# Side-chain changes in a minibinder against UPF0738 protein GFC30_1164

The target was UPF0738 protein GFC30_1164 from Bacillaceae, or possibly one domain of it.

Target sequence: MRKTIRITRTEKRGNELWLVSDIPSFSTEGAVPKCYMLVNSDEQAFVYIIEKGDEFVYVSIPQPCWKEIKEVLTEPLTVWLRAGTNELELIGFSEELAYLIDNIAGNANYGEEMEKAVKETFLT

Starting binder, a helical miniprotein of 75 residues: QSQIDALKAVIARIPSASKAEAYRLIAEAERRIISILQQTDADPSLSSREKFRLKDAARNLWMEVQSMADAVDAQ

The site on the target included a largely hydrophobic group of strand residues (L38, V39, V47, I49, F56, Y58), loops bearing M1, R2, Y36 and D42, and a helical region with E96, Y99, N103 and Y110. The binder faced it with helices 2 and 3.

Nothing was tested in the laboratory: all structures and effects on binding were computed predictions. Each candidate was made from the baseline, the best design up to that point, and compared with it.

1. The first candidate carried D41F in helix 2, and its predicted interaction with the target suffered. The aspartate had formed a hydrogen bond with target Y36, which a phenylalanine side chain cannot replace. The candidate could not be placed reliably on the target, so the loss of that bond was only a plausible cause. The starting design remained the baseline.

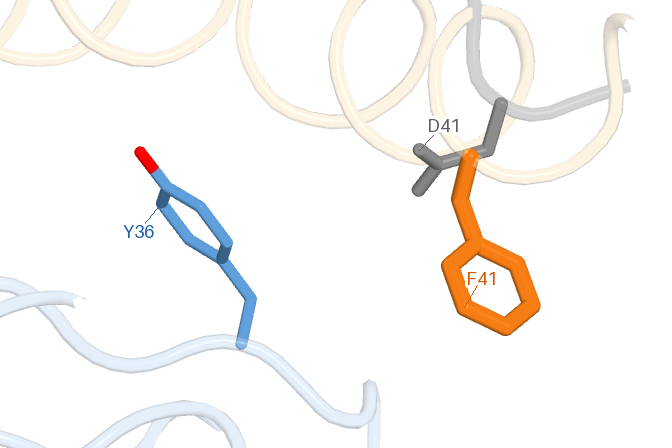
D41F beside target Y36, with the old side chain in gray, the new one in orange and target residues in blue. In every panel, a dashed line is a polar contact in that particular model; the discussion ignores those that don't recur across predictions.

2. Together, E30Y and I34W in helix 2 and D73Q in helix 3 were predicted to reduce affinity. Binder E30 had hydrogen-bonded to target Y58, I34 had rested against target Y36 and F56, and D73 had formed a salt bridge with target R2. Two larger rings may have crowded the aromatic patch, but no dependable structure emerged and no single change could be blamed. All three were dropped.

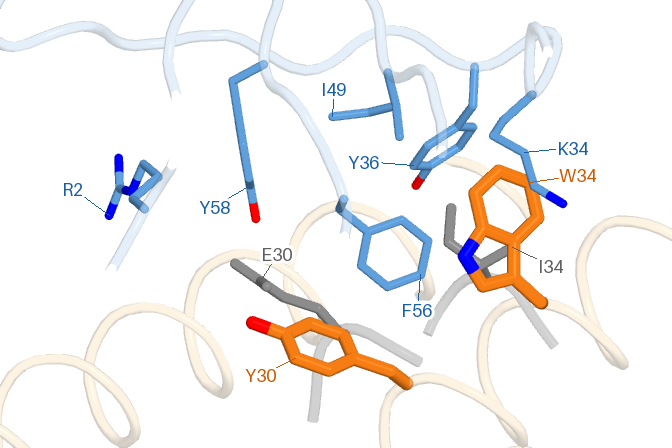
I34W and E30Y with target R2, Y36, F56 and Y58.

3. D41V in the binder weakened modelled binding and was not kept. Valine is much smaller than phenylalanine but equally unable to hydrogen-bond to target Y36. Although the bound arrangement was uncertain, the two results suggested that lost polarity mattered more than added bulk.

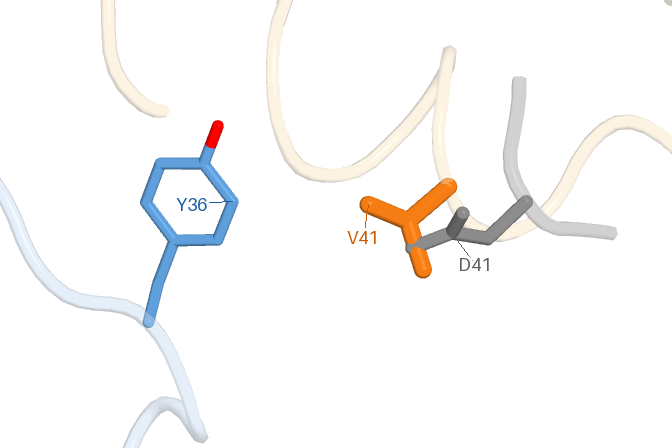
D41V beside target Y36.

4. The computed effect of I34L, L37R and D73V was reduced engagement of the target. Binder I34 and L37 had both leaned on target Y36, and D73 had paired with target R2. The candidate put a charge at a hydrophobic contact and removed one from a salt bridge. Either could have been costly, but there was no trustworthy complex to inspect. The baseline stood.

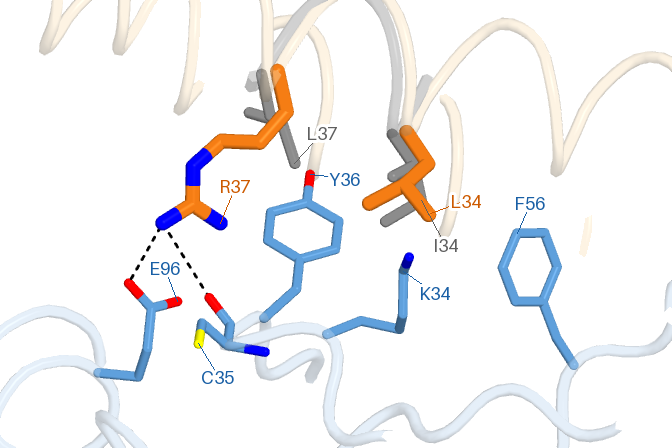
I34L and L37R with target K34, Y36, F56 and E96.

5. D56E, in helix 3, was expected to leave the binder about as able to bind as before. The longer glutamate kept the hydrogen bond to target N103 and added one to target Y99, while binder D41 settled against target Y36. These extra contacts brought no clear advantage, perhaps because a more flexible side chain costs more to hold still. D56 was retained.

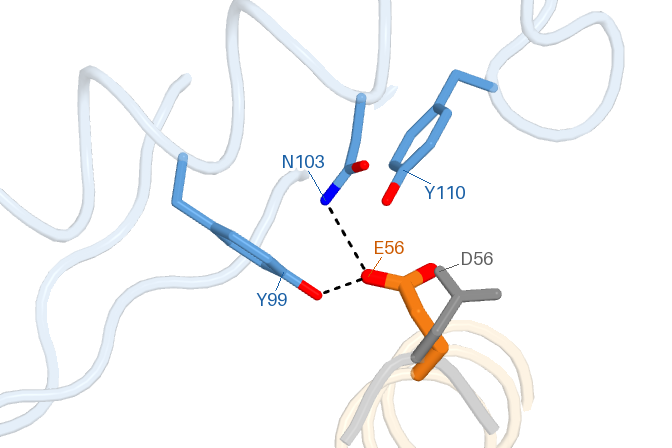
D56E with target Y99, N103 and Y110.

6. With D41N, the predicted interaction suffered. Asparagine resembles aspartate in size and could in principle hydrogen-bond to target Y36, yet the model found no convincing placement for this candidate. Taken with the phenylalanine and valine results, this pointed to the charged carboxylate itself, generally a stronger hydrogen-bond acceptor than an amide. D41 stayed.

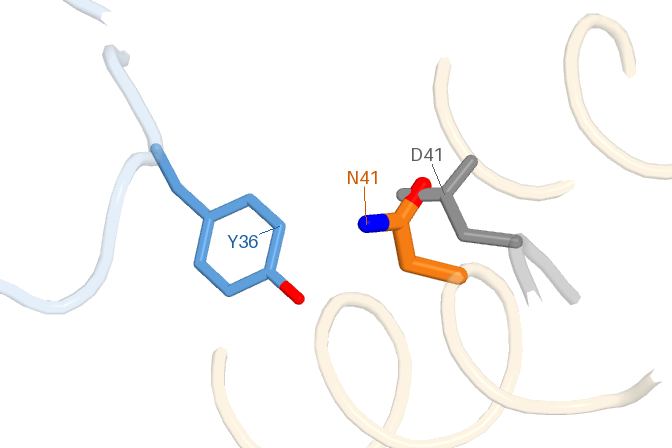
D41N beside target Y36.

7. I34L alone was predicted to enhance affinity relative to the baseline. Leucine touched the same target residues, Y36 and F56, but helix 3 gained packing: binder W62 with target F56, M63 with target V39, and Q66 with target Y58. Moving the side-chain branch away from the backbone may have let the helices seat more closely. I34L entered the baseline, and its result suggested that the setback in candidate 4 involved the accompanying changes.

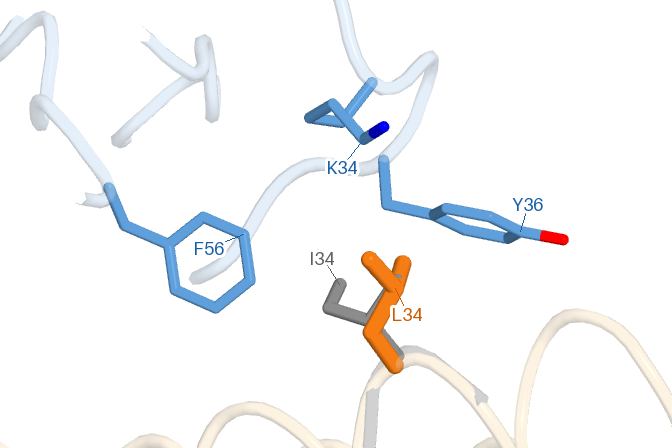
I34L with target K34, Y36 and F56.

8. Combining L34A, F52I and A69K greatly weakened modelled binding. Binder L34 had covered target Y36 and F56, while in helix 3, F52 had met target Y99 and A69 had met target R2. Alanine may have left a gap at the aromatic patch, and lysine may have repelled the arginine. With no reliable complex, both remained conjectures, and the candidate was discarded.

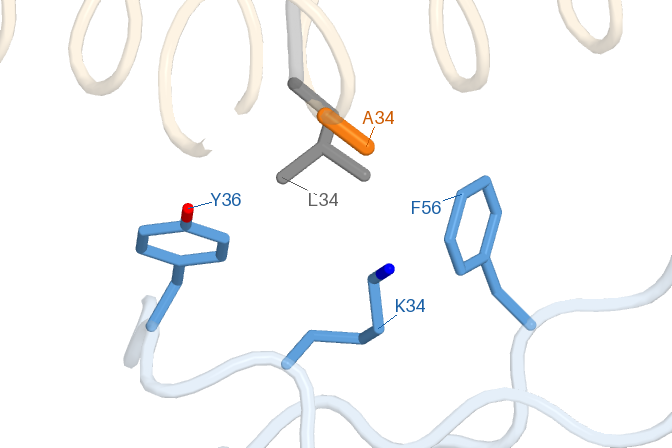
L34A with target K34, Y36 and F56.

9. With L34I, W62Y and Q66N, computed engagement was comparable to the baseline. In helix 3, W62 had spanned target L38, I49, F56 and Y58; tyrosine instead lay against L38 and V39 and hydrogen-bonded to target R2. Binder N66 bonded to target R2 and N40, and E30 gained a salt bridge to that arginine. These polar contacts may have offset the return to isoleucine, which now touched target I49 and F56. The baseline was unchanged.

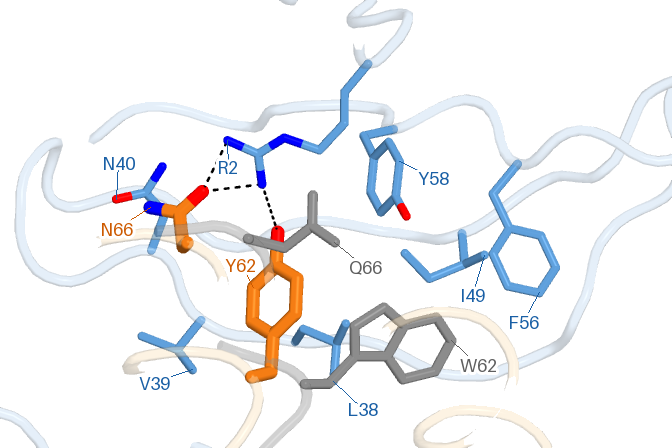
W62Y and Q66N with target R2, L38, V39, N40 and Y58.

10. Q66N alone was expected to leave the binder about equally able to bind. The shorter amide kept the hydrogen bonds to target R2 and still touched target Y58, although it no longer bonded to that tyrosine. Either amide therefore seemed adequate beside the arginine, and Q66 was retained.

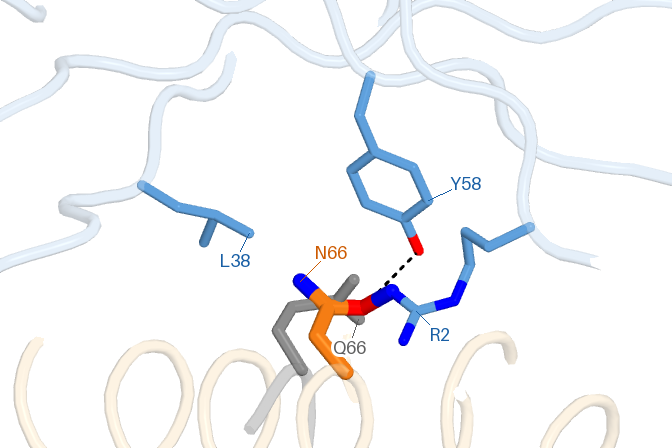
Q66N with target R2, L38 and Y58.

11. The predicted interaction between the target and the W62M candidate suffered. Tryptophan had contacted target L38, I49, F56 and Y58 and hydrogen-bonded to Y58, whereas methionine reached only L38. Binder M63 and Q66 also lost packing against target V39 and Y58, respectively. Since tyrosine had been tolerated in candidate 9, the strand surface appeared to prefer a broad ring with a polar group over a flexible hydrophobic chain. W62 stayed.

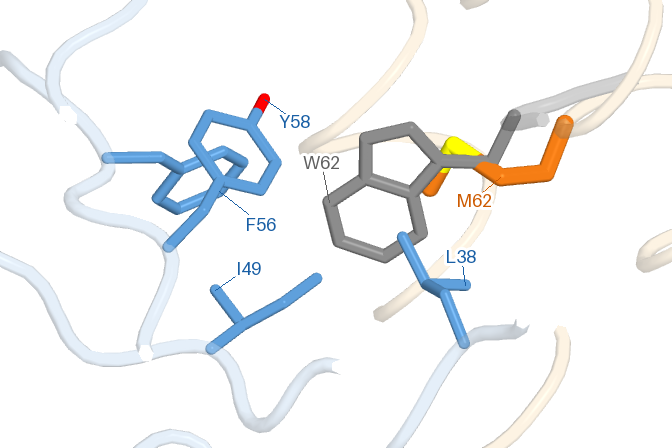
W62M with target L38, I49, F56 and Y58.

12. F52V, compared with the baseline, was predicted to enhance affinity greatly. Valine sat against target Y99 just as phenylalanine had, and the differences appeared elsewhere. Binder Q38 and D41 gained packing against target Y36, as did E30 against target Y58, while binder R59 lost contact with target Y99, and W62 with target I49 and F56. The smaller side chain may have allowed helix 2 to settle closer, though this exchange of contacts did not explain the size of the gain. F52V was carried forward.

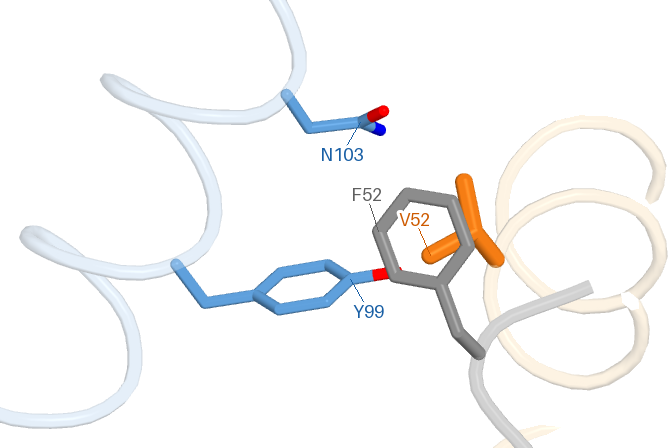
F52V with target Y99 and N103.

13. S67R, in helix 3 of the binder, strengthened modelled binding. Serine had made no consistent contact with the target, whereas arginine reached target D42 and formed a salt bridge. Binder N60 also gained a hydrogen bond to target N109. The likely benefit was a long, positive side chain meeting an acidic loop residue beyond the reach of serine. S67R joined I34L and F52V in the baseline.

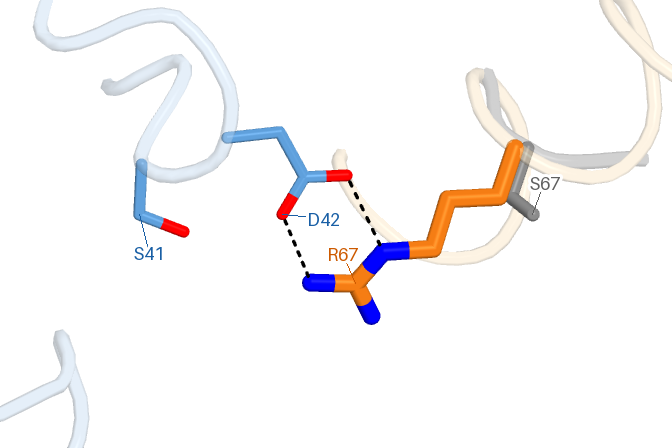
S67R with target S41 and D42.

14. The computed effect of L37A, W62Y and M63G was sharply reduced engagement. Binder L37 had touched target Y36, W62 had covered target L38, V39, N40, V47 and Y58, and M63 had lain against target N40 and D42. All three changes removed side-chain surface, and glycine also tends to destabilize helices. Their effects could not be separated, and no credible bound structure was obtained. None was kept.

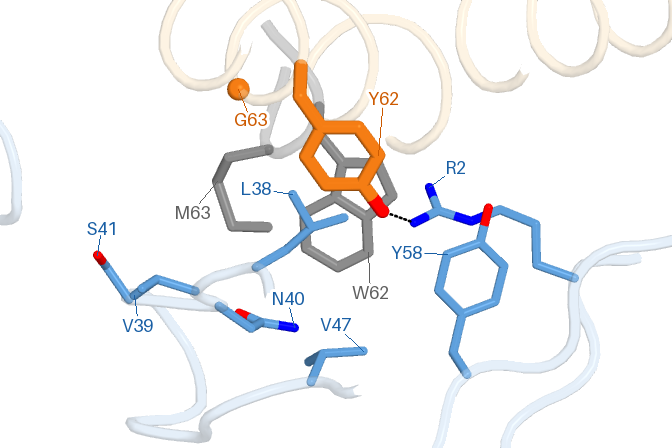
W62Y and M63G with target L38, V39, N40, V47 and Y58.

15. E30W, R31A and L37E, all in helix 2, were expected to leave the binder far less able to bind. Binder E30 and R31 had both rested on target F56, with E30 also bonded to target Y58, and L37 had rested on target Y36. The new geometry was unresolved, but lost packing, a bulky ring in place of an acid, and a charge in place of leucine were all possible causes. The baseline stood.

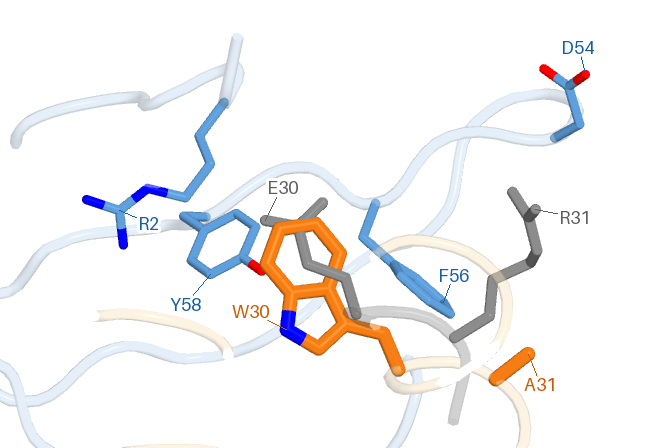
E30W and R31A with target R2, D54, F56 and Y58.

16. With S2P, E30D and A69N, the predicted interaction benefited. Binder position 2, in helix 1, had no steady contact before or after. D30 kept the contact with target F56 and the hydrogen bond to target Y58, and added a salt bridge to target R2. N69 hydrogen-bonded to the backbone of that arginine, which an alanine side chain cannot do. Binder W62 also engaged target R2, while D70 and D73 lost their salt bridges to it. This regrouping around the arginine may have explained the gain, although no change was isolated. All three entered the baseline.

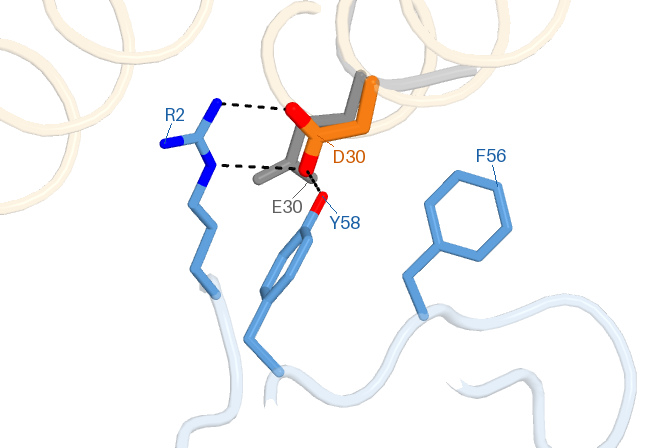
E30D with target R2, F56 and Y58.

17. R59I, in helix 3, was predicted to roughly preserve affinity. Arginine had formed a salt bridge with target E96, bonded to the backbone of target M37 and touched target L100. Isoleucine instead packed against target V39 and Y110, and binder D41 came close to the like-charged target E96. Hydrophobic contact apparently made up for the lost polar interactions without surpassing them, so R59 remained.

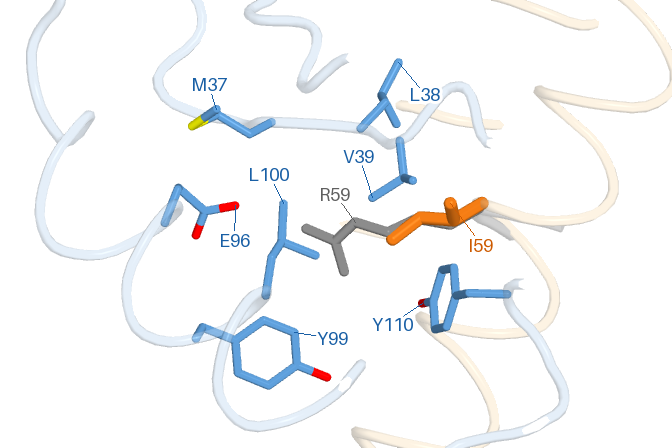
R59I with target M37, V39, E96, L100 and Y110.

18. Y23G, in helix 2 of the binder, left modelled binding essentially as it was. Tyrosine had lain against target M1, which glycine only grazed. Binder V72 picked up a contact with that methionine, and R31 gained one with target D54. The ring's contribution thus seemed small or replaceable, but removing it offered no gain and Y23 was retained.

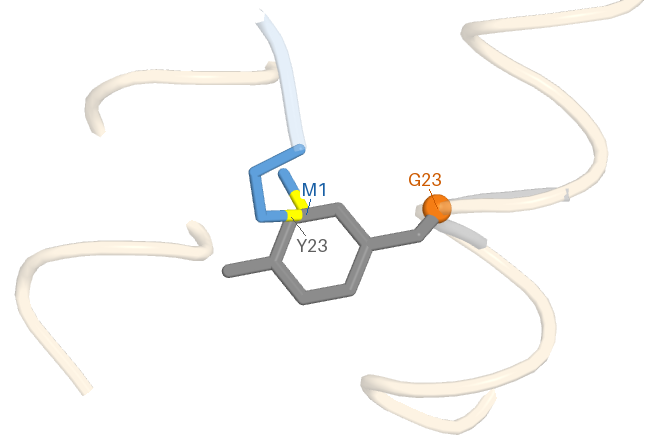
Y23G beside target M1.

19. With L34W, computed engagement was comparable to the baseline. Tryptophan kept leucine's contacts with target K34, Y36 and F56 and added a hydrogen bond to the backbone of target K34. The patch evidently had room for a large ring in this design, which cautioned against blaming tryptophan alone for candidate 2. Leucine was kept.

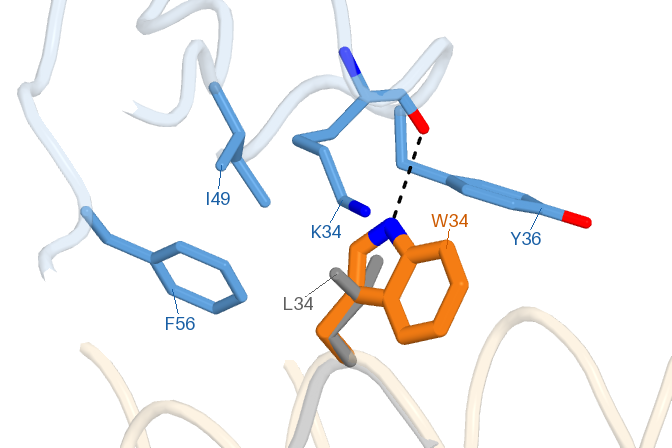
L34W with target K34, Y36, I49 and F56.

The best design overall was candidate 16, which differed from the start by S2P, E30D, I34L, F52V, S67R and A69N. It was predicted to bind far better than the starting design, and its interface was modelled with confidence.

Final sequence: QPQIDALKAVIARIPSASKAEAYRLIAEADRRILSILQQTDADPSLSSREKVRLKDAARNLWMEVQRMNDAVDAQ

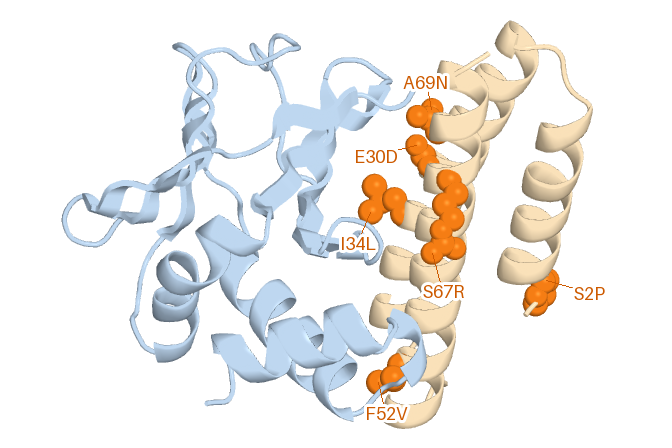
The final complex, with the target in pale blue, the binder in pale orange and side chains that differ from the start as orange spheres.

On binder helix 2, the predictions favored hydrophobic side chains flanked by acids. Aspartate at 41, bonded to target Y36, outperformed every replacement tried, including asparagine. At 34, against target Y36 and F56, leucine was preferred to isoleucine and tryptophan was tolerated. An acid at 30, near target R2 and Y58, and leucine at 37 also appeared useful, although both positions were changed only alongside others.

On helix 3, the predictions favored compact valine at 52 against target Y99, a broad aromatic at 62 over the target's strands, and arginine at 67 facing target D42. Amides at 66 and 69 suited target R2, either acid served at 56, and positions 59 and, on helix 2, 23 allowed some latitude. The predictions argued against removing the carboxylate at 41 or putting methionine at 62, and, less specifically, against combinations that placed a charge at 37 or cut the packing residues at 34, 37 and 63 down to alanine or glycine.